Biochemist: The target is an IS200/IS605 family transposase from Phycisphaerae, possibly one domain of it: MPRNVYWELHYHFVWRTKDNSPMLAPAVEQLTHKFLVHRALQTPEAIVHAVGGIEDHVHMAVSLPPTVQLAEWVGDLKGATSHHINHGPSGPGALAWQTGYGVVSFGKRDLPWVVEYVRNQREHHAAGRVQDRLERITQMEVSPPEGEPC

The starting nanobody, numbered sequentially along its chain, is: QVQLQESGGGLVQAGESLRLSCAASGGTFSRYYMGWFRQAPGKEREFVASISGSGSTSYAMDFVKGRFTISRDNSKNTLYLQMNSLKPEDTAVYYCAAARGLLTDGDTEYVDYWGQGTQVTVSS

Here is the predicted structure of the unmutated complex.
């Protein structure tokens, strides 16, 4: 029997380009954000509230059902996106991601301001008004070496 | 799985008002971004207004500003469009839409469900 379950699960994801390289110049950024939305919506019942970022990182605000395995979901999303960009008009080597990501959950009351934060990333970073909790990636201070063994 | 049914269209005189409704069934209405689009004869379907599950609104920039108001009632699973000061150029079939992402610009690629449409005709 299919299970009817009520859920209200909101997540903020953040991840960076490889070595914090400014790979997300405006043209690459536009294509990347468009594809991220397209790919994320292939997940049944997913809601994409916002995608944003600056030259060296991405933020996403999403709602995902409890059946989604978050680590697999973001890993697949990152991999599919870099593959798409590197086989498109931007050419090979245009986009590579750093290993790792940050994820936090947030409540319904926070959704409007999280969406505003994600949508206005350039303004927030230019003014120094960043939210520490939404910028944190576990390996942000010490990035894993390239080619580190599994 | 979500079904959308518009109502409230009809023939009106310029300067009059109409309120469109869109009843939703199936799925979880409160999670969707809801919107109104319209299509005049011989033209492409165009964005009119959208509203998030929490009530945040967006409007097509110039032609609806100050005249149209989008709203939703999540307890009744119903979306509304109040249209005031109607003009002959507002004549179109109006469509309800549900999406799992922000509805802007007339990008319809991410609309999951469409209603059947309701005709609004504004005579001079």
């Amino acid at each position: 029997m299919p299970r009817n379950v009520y859920w209200e699960l909101h997540y903020h994801f953040v991840w960076r380009t490889k070595d914090n390289s400014p790979m997300l110049a405006p043209a690459v950024e536009q294509l990347t954000h468009k594809f991220l939305v397209h790919r994320a919506l292939q997940t049944p019942e997913a809601i994409v509230h916002a995608v944003g970022g600056i030259e060296d990182h991405v933020h996403m605000a999403v709602s995902l059902p409890p059946t989604v395995q978050l680590a697999e979901w973001v890993g697949d999303l990152k991999g599919a996106t870099s593959h798409h960009i590197n086989h498109g008009p931007s050419g090979p080597g245009a986009l590579a991601w750093q290993t790792g990501y940050g994820v936090v959950s947030f409540g319904k009351r926070d959704l409007p301001w999280v969406v505003e934060y994600v949508r206005n990333q350039r303004e927030h970073h230019a003014a120094g008004r960043v939210q520490d909790r939404l910028e944190r990636i576990t390996q942000m201070e010490v990035s894993p070496p390239e080619g580190e063994p599994c | 799985q979500v079904q959308l049914q518009e109502s409230g269209g009809g023939l009106v005189q310029a300067g009059e008002s109409l309120r469109l409704s869109c009843a939703a069934s199936g799925g979880t209405f409160s999670r969707y971004y809801m919107g109104w689009f319209r299509q005049a004869p011989g033209k492409e379907r165009e964005f009119v207004a959208s509203i998030s599950g929490s009530g945040s609104t967006s409007y097509a920039m110039d032609f609806v500003k100050g005249r149209f108001t989008i709203s939703r009632d999540n307890s009744k699973n119903t979306l509304y469009l109040q249209m005031n000061s109607l003009k002959p150029e507002d004549t179109a079939v109006y469509y309800c839409a549900a999406a799992r992402g922000l509805l802007t610009d007339g990008d319809t690629e991410y609309v999951d469900y469409w209603g059947q449409g309701t005709q609004v005709t504004v005579s001079s």

Structural biologist: All structures and binding outcomes here are model predictions, and experiments might show something different.

Biochemist: What happens with R31N+Y110S in the binder?

Structural biologist: That design is much less likely to bind, by the model. At the start, R31 in CDR1 lies against the target's W7 and hydrogen-bonds to its backbone, while Y110 in CDR3 covers V37, H38 and L41 on a target helix. The variant has no reliable predicted placement. Both replacements shorten a contacting side chain, so either could be responsible.

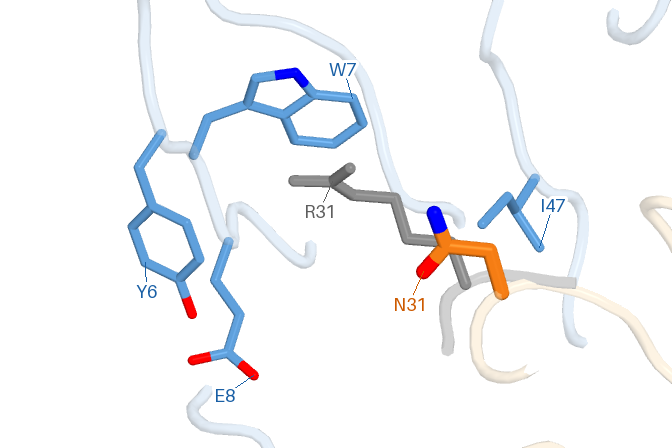
R31N near target Y6, W7, E8 and I47, with the old side chain gray, the new one orange and target residues blue. Here and below, any dashes link polar atoms that lie close in one sampled model; the discussion ignores those that don't recur across predictions.

Biochemist: And R31A+S58T+Y110E+V111L?

Structural biologist: Again the model makes binding far less likely than for the start, and it cannot settle on a pose. The binder's S58 in CDR2 and V111 in CDR3 make no consistent contact to begin with. Suspicion falls on alanine losing the reach to target W7, or glutamate putting charge beside target V37 and L41, but neither is isolated.

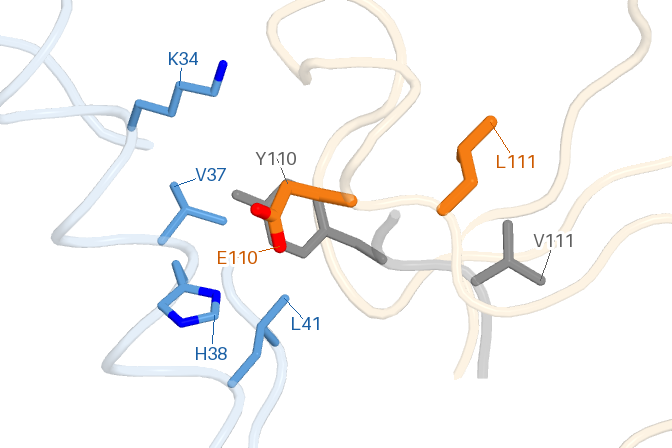
Y110E and V111L, with target K34, V37, H38 and L41.

Biochemist: What does T57L do?

Structural biologist: It makes the nanobody more likely to bind, by the model. Threonine at this CDR2 position has no stable contact, whereas leucine reaches V115 on another target helix. A longer, nonpolar side chain plausibly buries more hydrophobic surface there. This becomes the best design so far, and later replacements build on it.

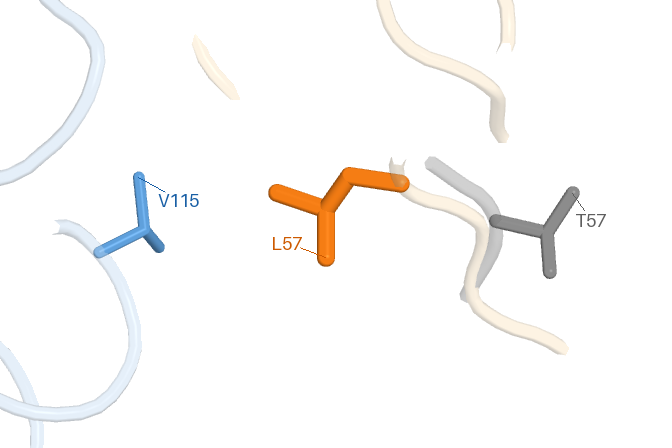
T57L beside target V115, with the old binder superimposed on the new pose.

Biochemist: How about Y33N+R100K?

Structural biologist: Predicted binding becomes much less likely than for the best design so far. The binder's Y33, in CDR1, rests against target I47 and H49 and hydrogen-bonds to H49. Its R100, in CDR3, hydrogen-bonds to the backbone of target L41, T43 and A46, lies along L41 and I47, and pairs main chain to main chain with V48. Asparagine lacks the ring, and lysine keeps the charge without arginine's broad array of donors. With no trustworthy pose for the variant, their effects can't be separated.

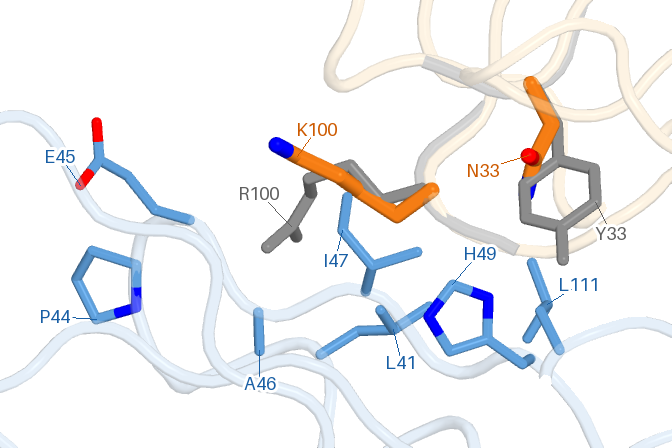
R100K and Y33N overlaid on the earlier design's pose, with target L41, P44, E45, A46, I47, H49 and L111.

Biochemist: What comes of L57I+Y110L?

Structural biologist: A design far less likely to bind, according to the model. Isoleucine at 57 loses leucine's contact with target V115, perhaps because it branches closer to the backbone. Leucine at 110 meets target H38 instead of V37. The binder's R31 gains contact with target I47, which evidently doesn't compensate. Keeping side chains hydrophobic seems insufficient when their shapes change.

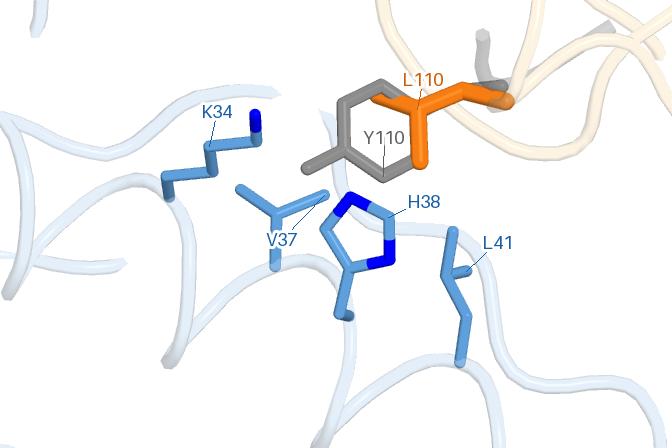
Y110L among target K34, V37, H38 and L41.

Biochemist: And R31S+Y33P, both in CDR1?

Structural biologist: The model rates this one much less likely to bind and finds no dependable arrangement. Serine probably cannot span the distance to target W7, and proline has neither the ring nor the hydroxyl that tyrosine offers target I47 and H49. Proline might also distort the loop.

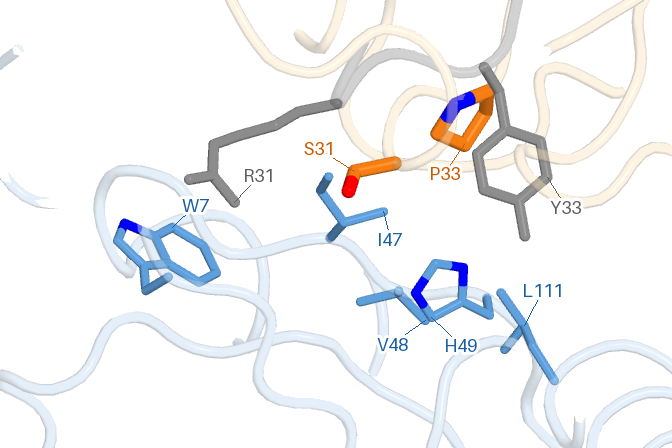
Y33P and R31S, with target W7, I47, V48, H49 and L111.

Biochemist: What about G101Y+L102E+E109D+Y110K in CDR3?

Structural biologist: It is less likely to bind, by the model. Glycine at 101 only skims target I47 and V48, while tyrosine contacts V37 and V48. Glutamate at 102 forms a salt bridge with target R119, in place of leucine's contact there and its backbone hydrogen bond to V48. Meanwhile, the shorter D109 loses the salt bridge to target K34, and K110 loses contact with V37. The losses may outweigh the gains, so L57 remains the only replacement kept.

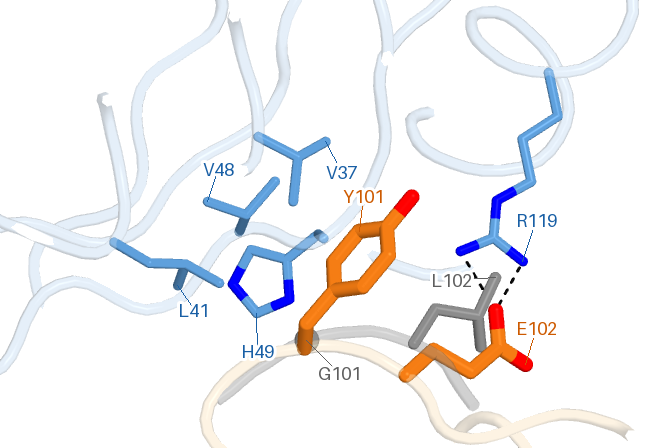
L102E and G101Y, with target V37, L41, V48, H49 and R119.

Biochemist: How does Y59E+D112Q fare?

Structural biologist: Binding is more likely, the model predicts. Tyrosine at 59 in CDR2 only grazes target V115 and R119, whereas glutamate makes a salt bridge with R119. Position 112 in CDR3 has no lasting contact either way, and the binder's Y110 regains contact with target L41. The charge pair is the natural explanation, though the replacements aren't separated. Both enter the best design so far.

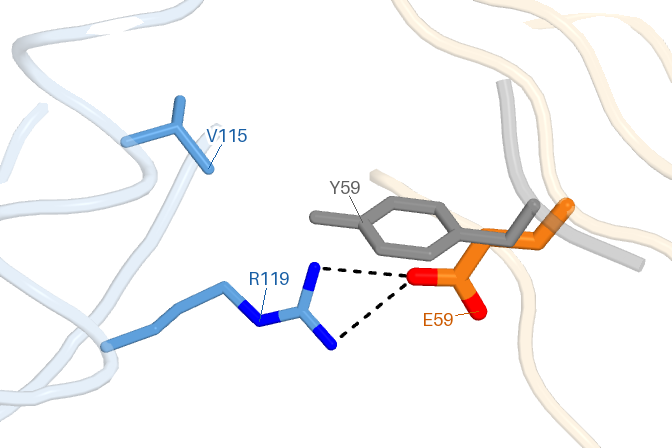
Y59E beside target V115 and R119.

Biochemist: What is the effect of S56F+A99V+E109D+Y110I?

Structural biologist: The design is less likely to bind in the model. In CDR2, serine at 56 brushes target L111 and P112, while phenylalanine leans on K108. Position 99 in CDR3 stays out of contact. D109 retains little of glutamate's contact with target H38, and I110 exchanges target V37 for H38 while keeping L41. The binder's R100 also gains contact with target E45, and its D107 hydrogen-bonds to H38. These mixed changes don't clearly explain the decline.

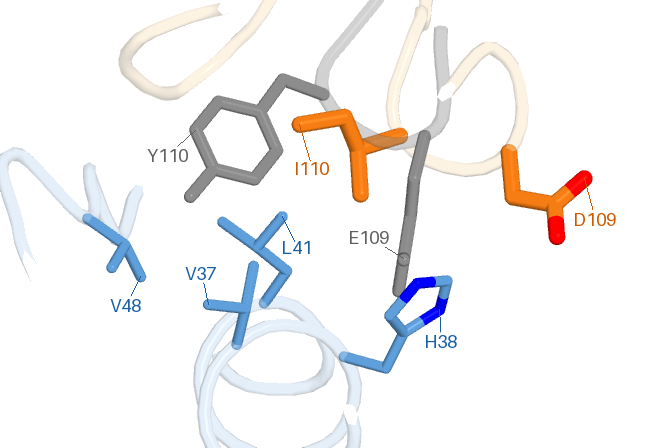
Y110I and E109D, with target V37, H38, L41 and V48.

Biochemist: And R31M+R100L?

Structural biologist: Far less likely to bind, by the model, with no credible pose. Both new side chains offer nonpolar surface, but neither can donate hydrogen bonds to the target backbone, as R31 does at W7 and R100 does at L41, T43 and A46. That loss is a plausible cause.

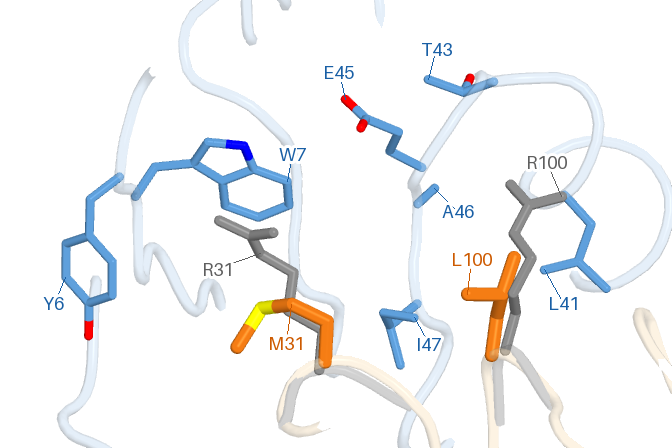
R100L and R31M overlaid on the earlier design's pose, with target Y6, W7, L41, T43, E45, A46 and I47.

Biochemist: What does L57Y give?

Structural biologist: A lower predicted likelihood of binding. Leucine sits against target V115, but tyrosine makes only glancing contact with V115 and R119. Since threonine and isoleucine also miss V115, the spot seems to suit leucine's particular shape more than sheer bulk. L57 stays.

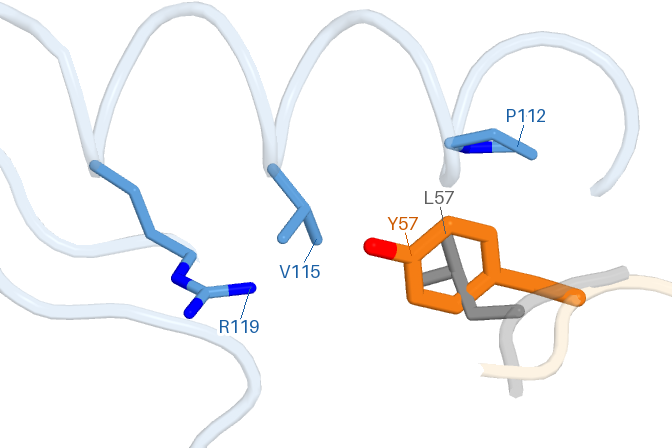
L57Y near target P112, V115 and R119.

Biochemist: What about R100L alone?

Structural biologist: By the model, it is much less likely to bind. Leucine preserves contact with target L41 and I47 and the main-chain bond to V48. What disappears are the hydrogen bonds to the backbone of L41, T43 and A46. This single replacement suggests that arginine's polar tip matters greatly, probably by engaging carbonyls where the target helix ends and turns into a loop.

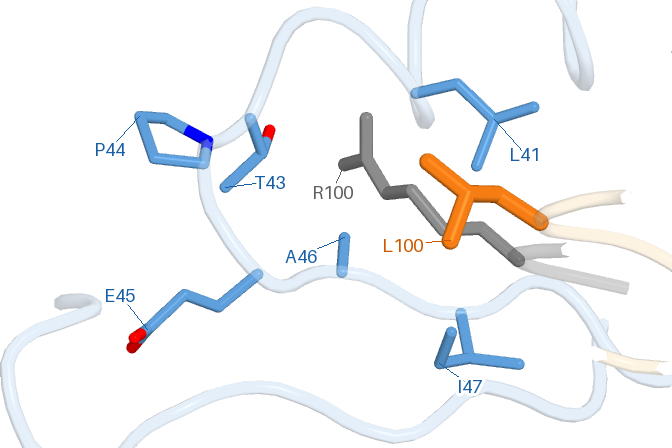
R100L with target L41, T43, P44, E45, A46 and I47.

Biochemist: And R100F?

Structural biologist: It too leaves binding far less likely in the prediction. Phenylalanine keeps the same contacts as leucine and lacks the same hydrogen bonds, and the binder's Y110 also loses target L41. A flat ring apparently cannot substitute for arginine's donors, so R100 stays.

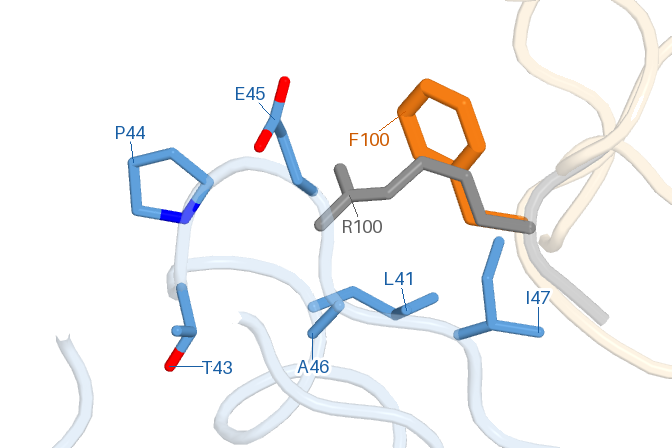
R100F with target L41, T43, P44, E45, A46 and I47.

Biochemist: What happens with G101V+L102I?

Structural biologist: The model finds this design more likely to bind. Valine adds a nonpolar contact with target L41, where glycine has no side chain to offer. Isoleucine gives up leucine's contact with target R119, but meets H49 and makes a backbone hydrogen bond to V48. In CDR2, S56 gains a hydrogen bond to the backbone of target K108, and L57 reaches L111. These beta-branched residues may favor an extended CDR3 alongside the target strand. The pair joins the best design so far, with the credit unresolved.

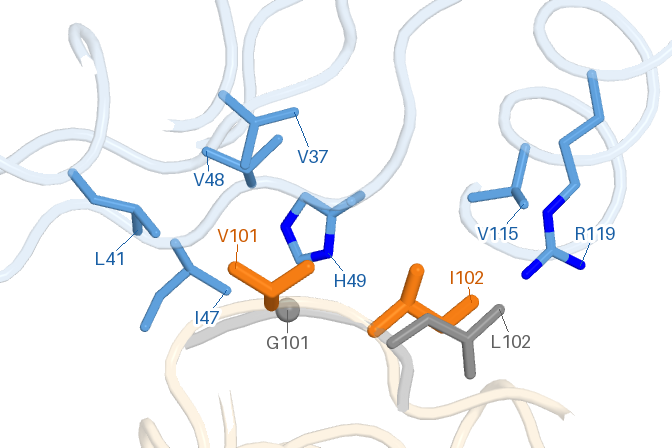
L102I and G101V, with target V37, L41, I47, V48, H49, V115 and R119.

Biochemist: How about S56T+T104E+Y110F+Q112D?

Structural biologist: It is more likely to bind, by the model. T56 keeps the hydrogen bond to the backbone of target K108 and also nestles against that residue. In CDR3, E104 turns threonine's faint contact with target R119 into a salt bridge. F110 retains target V37 and L41 and adds K34 and H38, suggesting that tyrosine's hydroxyl is dispensable. Position 112 returns to aspartate, still without a regular contact. All are kept, though none can be credited individually.

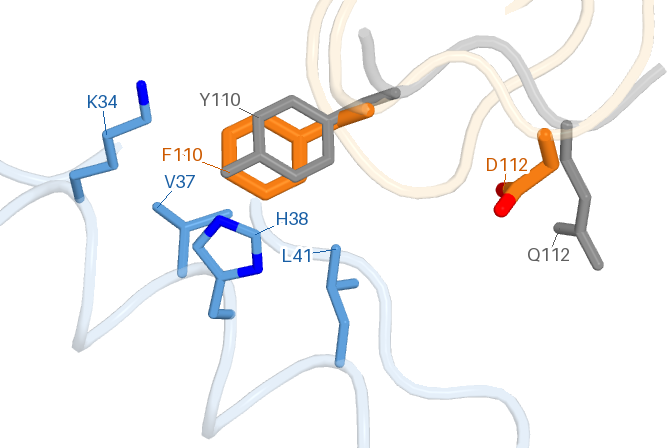
Y110F and Q112D, with target K34, V37, H38 and L41.

Biochemist: Which design comes out best overall?

Structural biologist: That last one, which carries S56T+T57L+Y59E+G101V+L102I+T104E+Y110F relative to the start. It is far more likely to bind than the starting nanobody, by the model, and its interface is predicted with confidence.

Its sequence is: QVQLQESGGGLVQAGESLRLSCAASGGTFSRYYMGWFRQAPGKEREFVASISGSGTLSEAMDFVKGRFTISRDNSKNTLYLQMNSLKPEDTAVYYCAAARVILEDGDTEFVDYWGQGTQVTVSS

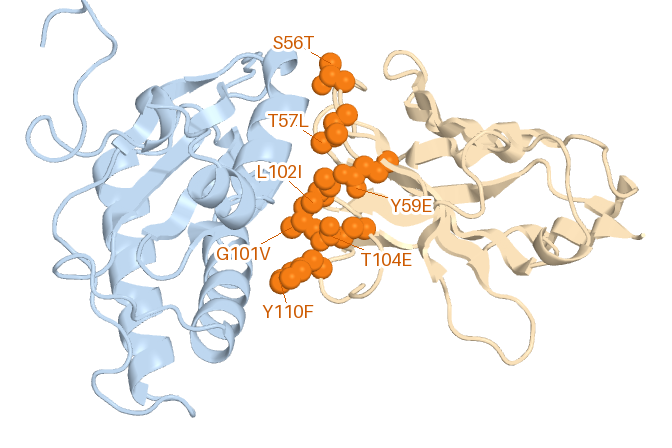
The whole final complex, with the target pale blue, the binder pale orange and side chains that differ from the start as orange spheres.

Biochemist: So what does this target want from a binder?

Structural biologist: The predictions most clearly favor arginine at binder position 100, bonding to the backbone of target L41, T43 and A46, and leucine at 57, fitting against target L111, P112 and V115. Next to R100, they favor V101 against target L41 and I102 pairing its backbone with V48.

An aromatic ring at 110 appears to suit the target helix from K34 to L41, although that position never changes alone. The same caution applies to keeping the binder's R31 against target W7 and I47, and its Y33 against I47 and H49. Around these, the favored design uses acidic side chains, with E59 and E104 pairing with target R119, and D107 and E109 with target K34. Small polar S54 and T56 meet target K108.

The predictions argue against swapping R100 for a hydrophobic residue or L57 for tyrosine and, more tentatively, against replacing R31 or Y33, shortening E109 or removing the ring at 110.